Researcher: The target is the chaperone NapD from Thalassotalea: MNNVEYHVASFVAHVMPEDIDELSELINLQQGGQVHAVSEDGKIVFTIEASSHKAVDHLIAPIQIHKKVMSLSPVYHQYLNEQQAS

The starting binder is a nanobody: QVQLQESGGGVVGPGGSLRLACAFSGRTSSISAVAWFRQTPGEERDFVAAIFRRGGSTSYGDFVEGRFTITRDNAKNTVNLQMNFLKPEDTADYYCAALVRRSDGALERYWGQGTQVTVSS

A model of the two together, with the target as the first chain:
Amino acid sequence: MNNVEYHVASFVAHVMPEDIDELSELINLQQGGQVHAVSEDGKIVFTIEASSHKAVDHLIAPIQIHKKVMSLSPVYHQYLNEQQAS
Amino acid sequence: QVQLQESGGGVVGPGGSLRLACAFSGRTSSISAVAWFRQTPGEERDFVAAIFRRGGSTSYGDFVEGRFTITRDNAKNTVNLQMNFLKPEDTADYYCAALVRRSDGALERYWGQGTQVTVSS
């Protein structure tokens, strides 16, 4: 692969309190997914680390389309390009 | 430690069915969720399905469209993926993953080695 990127995107998902554990587990199952904090009212703060914008989109899709996810808000998206332009 | 082994892959014609199995060994009582992913060369892994120990609920990727069913057999320490109405675009390496909750509360994700599914005439 000639262009290796490292992406970190942060999100807040809002679910019902009883669904926090299931959605936290779904997020942690995703390659590059990590839950950082949850609140008692159903907010889940997490990140996705991946090799491209497309990869972030693929990894977030199962959470985004999940019927128990009332909202999904991006907070931050940062990336580094490890291949220098000549 | 938890170890995963996939089986059941193979070659099938369009519209056919396959049943994948993910067998667990080690400290299997600490598994909190199991998922299937698939990957084609040069692409990222796509989420296929997950099953959660608490409540036994399931989640599916949008491309599944009701064609696959994930189930858990606690007596055999396996999770199965029944795949029906297979299409050529379902051709991929299928990987299982397990989410393990340690006694200290930390979560660990374990991957299997993959099993190939090929849908072609």

How does it sit?

Modeller: Every structure and binding effect here is computed, not measured. Numbering is sequential along each chain, with no antibody scheme.

The binder's Ala33, Ala35, Leu99 and Arg109 surround target Leu29, while its Phe47 and Phe52 cover target Leu26. Alongside runs an acidic stretch of helix, where target Asp21, Glu22 and Glu25 meet binder Arg54, Ser57 and Arg101, respectively. The framework reaches further, to target residues including Gln30, Ala55, Pro62 and Ile65. This design is our first baseline.

Researcher: What does A35F+S59A do?

Modeller: It is predicted to impair binding severely. In the baseline, CDR1's Ala35 rests against target Leu29, and CDR2's Ser59 grazes target Leu26 and His66. The mutant has no reliable placement. Phenylalanine may be too large for alanine's space, though the edits aren't separated.

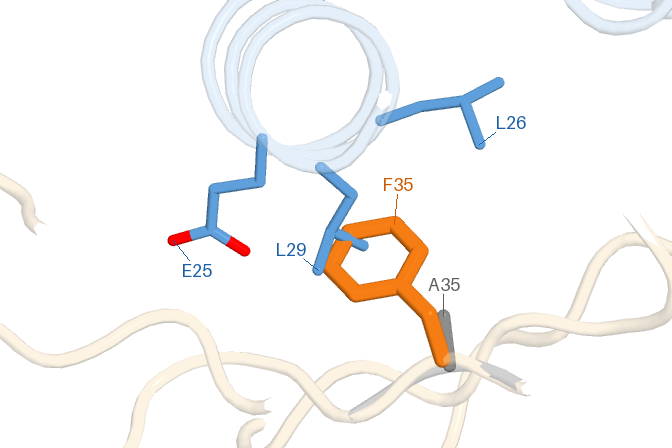
A35F overlaid on the baseline pose, with the old side chain gray, the new one orange, and target Glu25, Leu26 and Leu29 blue. These views use one predicted model apiece and draw its polar contacts as dashes; the text counts only contacts that most of the models share.

Researcher: And F52M+R101Y?

Modeller: This mutant underperforms badly in silico. CDR2's Phe52 lies across target Glu22, Glu25 and Leu26, and CDR3's Arg101 forms a salt bridge with that Glu25. Giving up both a broad ring and a complementary charge could explain why no clear pose emerges.

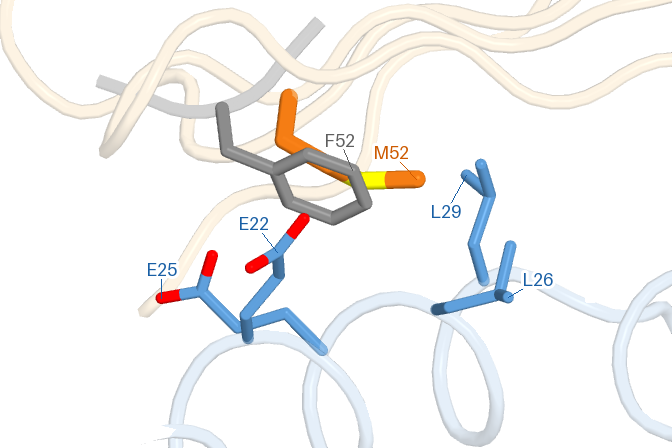
F52M beside target Glu22, Glu25, Leu26 and Leu29.

Researcher: How does A50R+R109A fare?

Modeller: It is predicted to destabilize the complex greatly, leaving the new contacts uncertain. CDR2's Ala50 sits just off target Leu26 and Leu29, probably a poor place for a long, charged side chain. In CDR3, alanine cannot reproduce Arg109's hydrogen bonds to the target backbone at Asn28 and Gln30.

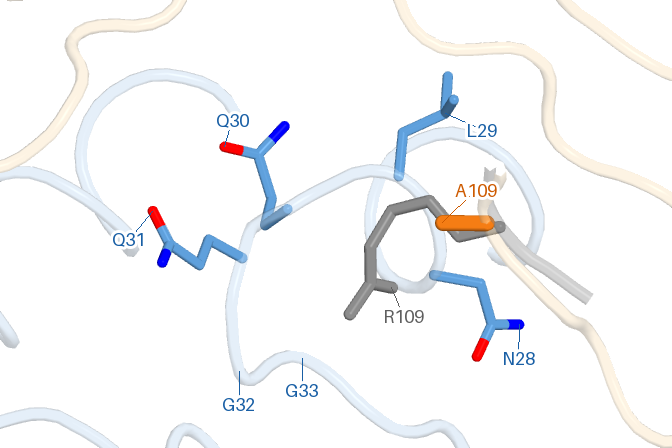
R109A on the baseline pose, near target Asn28 through Gly33.

Researcher: What about A33N+A35Q+R54N?

Modeller: The prediction is that it's very damaging, with no dependable pose. The CDR1 alanines against target Leu29 become larger and polar, and CDR2 loses the charge that pairs with target Asp21. Burying amides against leucine may be costly, as may losing the salt bridge.

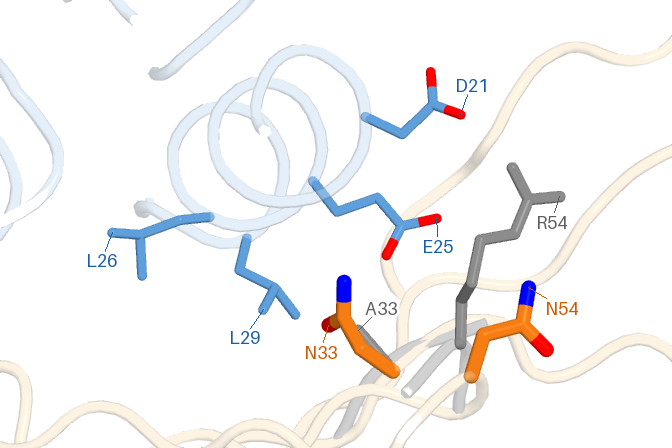
A33N and R54N on the baseline pose, with target Asp21, Glu25, Leu26 and Leu29.

Researcher: What happens with A33K+A50W?

Modeller: Predicted binding is heavily impaired. Both binder alanines lie by target Leu29, with Ala33 in firmer contact. The mutant can't be placed reliably, but I would infer that lysine and tryptophan crowd this hydrophobic patch.

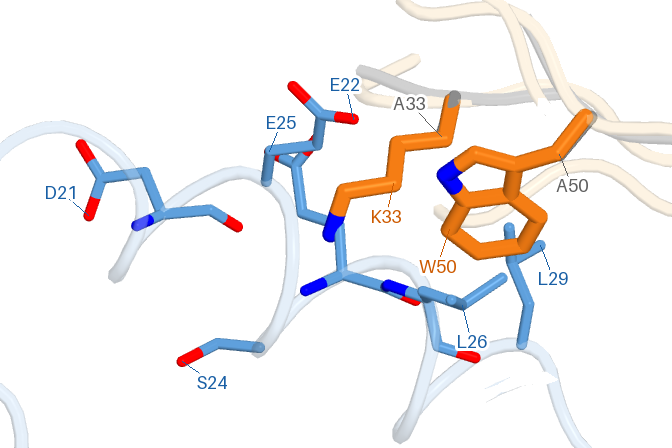
A50W and A33K on the baseline pose, with target residues including Glu25, Leu26 and Leu29.

Researcher: And S57F+R101N+L107V?

Modeller: In silico it underperforms by a wide margin, and its pose is unresolved. The binder gives up the hydroxyl that bonds to target Glu22 and the charge facing Glu25, and shortens the side chain against Asn28. Any of these could contribute.

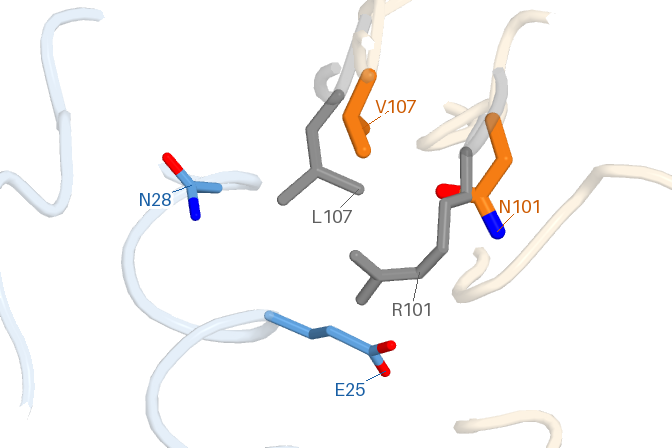
L107V and R101N on the baseline pose, beside target Glu25 and Asn28.

Researcher: What comes of A35I+F52K+A98Y?

Modeller: It is predicted to be strongly destabilizing. Binder Ala35 contacts target Leu29 and CDR3's Ala98 skims it, so both replacements add bulk there. Lysine at binder position 52 might suit the nearby glutamates, but would probably cover target Leu26 less well than phenylalanine. Without a trustworthy pose, that remains inference.

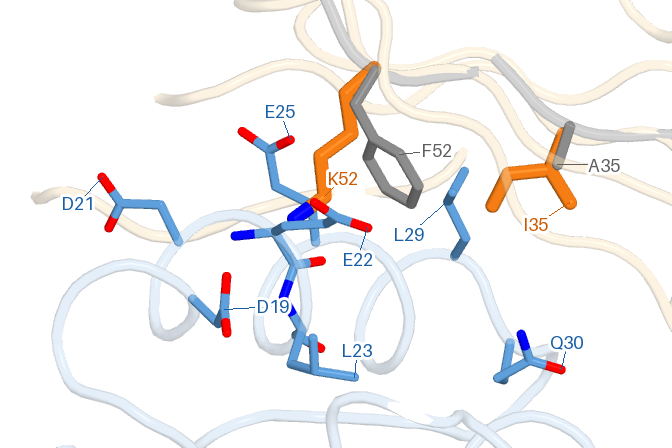
F52K and A35I on the baseline pose, with target residues including Glu22, Glu25 and Leu29.

Researcher: How about R53K+G55R+R102G?

Modeller: This mutant is predicted to improve binding greatly, and it becomes the baseline. CDR2's Gly55 has no lasting target contact, whereas Arg55 forms salt bridges with target Asp19 and Glu22. Binder positions 53 and 102 make no steady contact before or after. Extending positive charge along the acidic helix is the likeliest explanation, although Arg55 isn't tested alone.

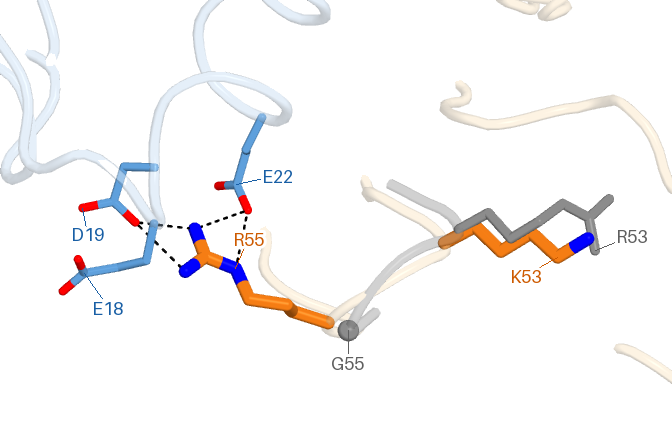
G55R and R53K with target Glu18, Asp19 and Glu22.

Researcher: From that baseline, what does R55Y+L99G do?

Modeller: It is predicted to be highly damaging, and no convincing pose results. Tyrosine cannot keep Arg55's salt bridges, and glycine removes the CDR3 side chain that lies against target Glu25, Asn28 and Leu29. Both charge pairing and packing probably suffer.

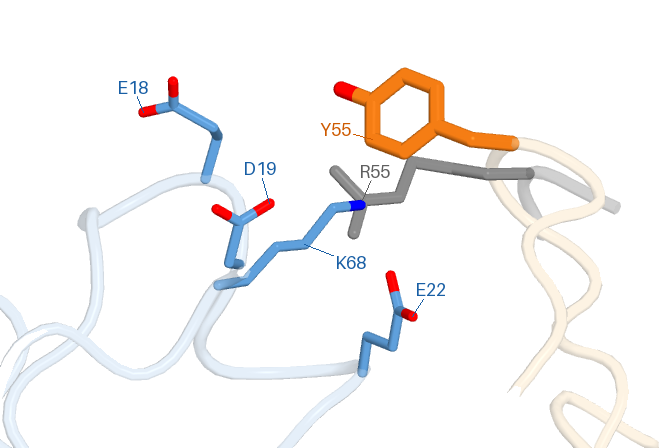
R55Y with target Glu18, Asp19, Glu22 and Lys68.

Researcher: And S59T+L107P?

Modeller: It outperforms the baseline in silico, so both edits carry forward. CDR2's Thr59 settles against target His66, which serine only brushes, and CDR3's Pro107 keeps leucine's contact with target Asn28. Threonine's extra methyl may improve the fit, and proline may stiffen the loop. The gain comes even though binder Arg101 loses its salt bridge to target Glu25.

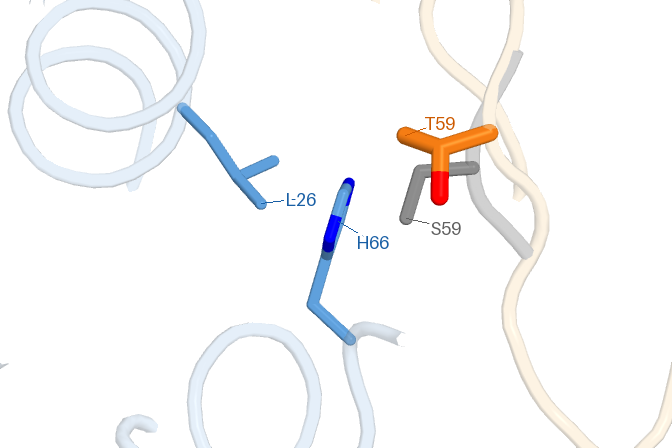
S59T beside target Leu26 and His66.

Researcher: What about S32K+R109V?

Modeller: The pair is predicted to be tolerated, with no real change, so the baseline stays. In CDR1, Lys32 replaces serine's hydrogen bond to target Glu25 with packing and a salt bridge. Binder Val109 loses arginine's bonds to the target backbone and only grazes Asn28 and Leu29. The effects may cancel, or both may be small.

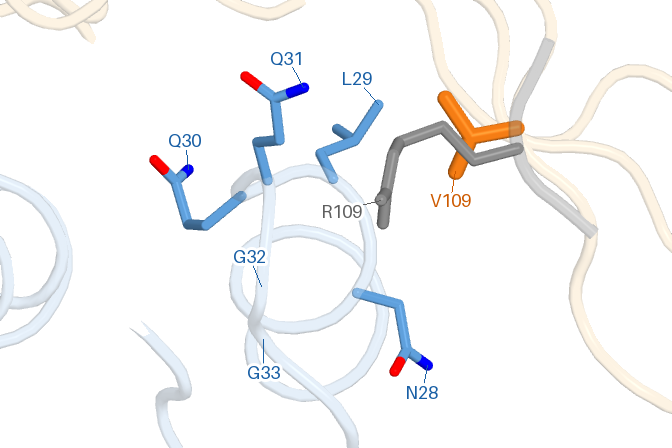
R109V near target Asn28 through Gly33.

Researcher: How does S57K+L99N+R109Q compare?

Modeller: It is predicted to impair binding sharply. Binder Ser57's hydrogen bond to target Glu22 gives way to a lysine near target Lys68, and binder Arg55 loses its salt bridges. In CDR3, Asn99 and Gln109 bond to the target backbone at Asn28 and Leu29, respectively. Asn99 still touches that leucine, and binder Ala33 and Phe52 gain contact with it. Repulsion and lost charge pairing plausibly outweigh those additions.

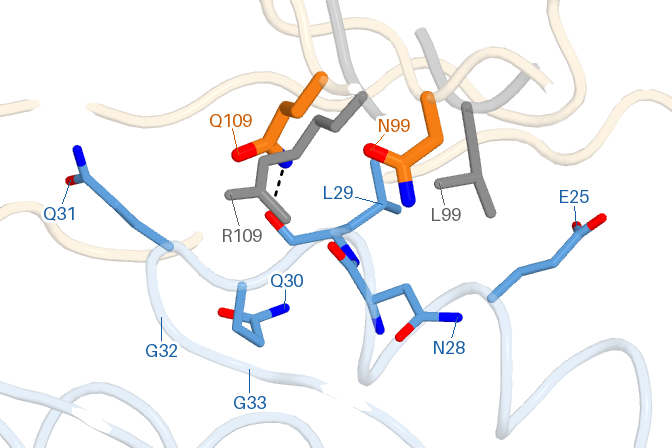
R109Q and L99N with target Glu25 and Asn28 through Gly33.

Researcher: And S57T+R109V?

Modeller: Predicted binding is essentially unchanged, and the baseline is kept. Binder Thr57 preserves the hydrogen bond to target Glu22. Val109 again makes only glancing contact, and binder Leu99 slips off target Asn28. With valine tolerated in both pairings, Arg109's hydrogen bonds look dispensable.

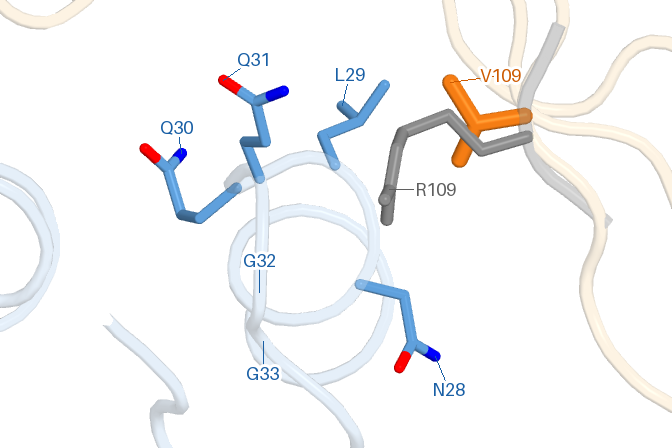
R109V alongside target Asn28, Leu29 and Gln30.

Researcher: What does L99F+R109Y give?

Modeller: A large predicted destabilization, with no settled pose. Both original CDR3 side chains lie against target Leu29, and aromatic rings may not fit there together.

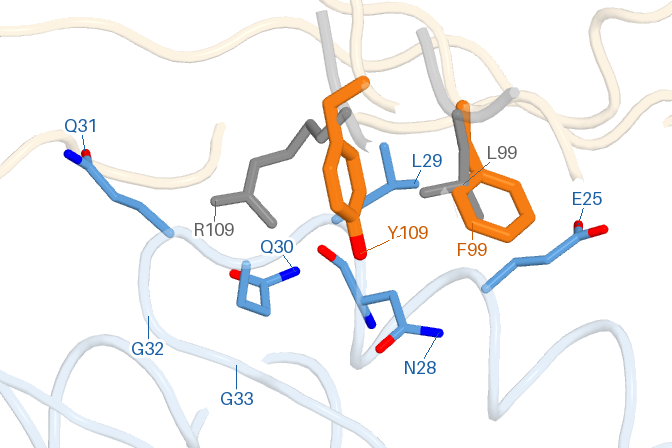
R109Y and L99F with target Glu25 and Asn28 through Gly33.

Researcher: How about R55K+A97Y?

Modeller: It underperforms severely in silico. Binder Lys55 keeps the salt bridge to target Asp19, but lacks arginine's links to Glu22 and the Glu18 backbone. CDR3's Tyr97 presses on target Leu29, which alanine hardly reaches, and bonds to the Asn28 backbone. Binder Ala33 and Phe52 also gain contact with Leu29. However, binder Phe37 lets go of target Gln30, and Arg109 loses both Gln30 and Leu29. The tyrosine may displace its neighbours, while lysine cannot span as many partners as arginine's broad tip.

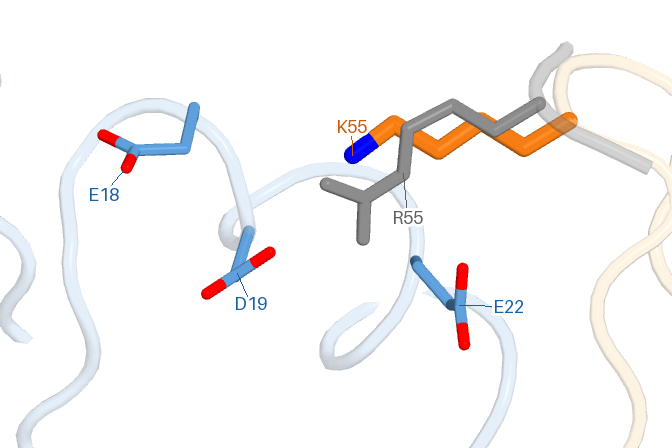
R55K with target Glu18, Asp19 and Glu22.

Researcher: And S32Y+R55M+L99I?

Modeller: That is predicted to be very damaging, and the mutant's placement is uncertain. Methionine lacks the charge behind binder Arg55's salt bridges, tyrosine is much larger than the serine bonded to target Glu25, and isoleucine changes the shape presented to target Leu29. Their shares can't be separated.

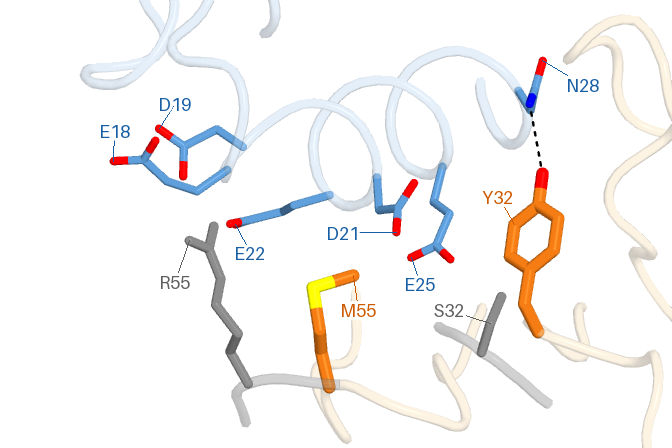
R55M and S32Y with target residues including Glu18, Asp19, Glu22 and Glu25.

Researcher: Which design comes out best overall?

Modeller: The one carrying R53K+G55R+S59T+R102G+L107P, which far outperforms the start in silico and has a confidently modelled interface: QVQLQESGGGVVGPGGSLRLACAFSGRTSSISAVAWFRQTPGEERDFVAAIFKRRGSTTYGDFVEGRFTITRDNAKNTVNLQMNFLKPEDTADYYCAALVRGSDGAPERYWGQGTQVTVSS

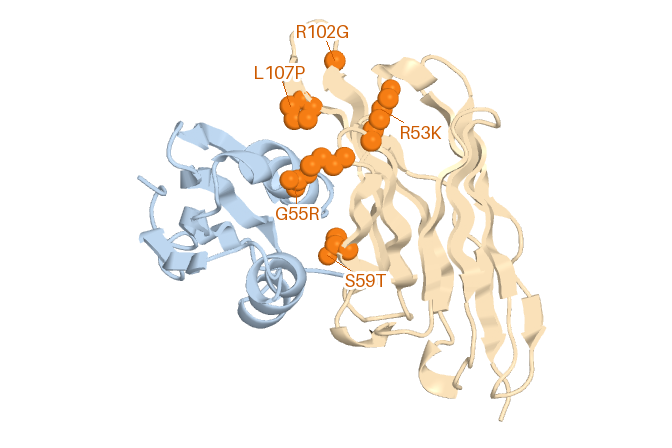
The final complex, with the target pale blue, the binder pale orange, and side chains that differ from the start as orange spheres.

Researcher: So what does this target want from a binder?

Modeller: The predictions favor positive charge and hydroxyls along its acidic helix: binder Arg54 for target Asp21, Arg55 for Asp19 and Glu22, serine or threonine at 57 for Glu22, and serine or lysine at 32 for Glu25. They also favor hydrophobic cover over target Leu26 and Leu29 from binder Phe47, Phe52 and Leu99, with Phe37 against target Gln30. Binder Thr59 and Pro107 are favored as a pair, and position 109 accepts arginine or valine.

They argue against enlarging the binder's alanines at 33, 35, 50, 97 and 98, replacing its Phe52, Arg55 or Leu99, or putting a positive charge near target Lys68. Since every mutant combines edits, these preferences are inferences about each position.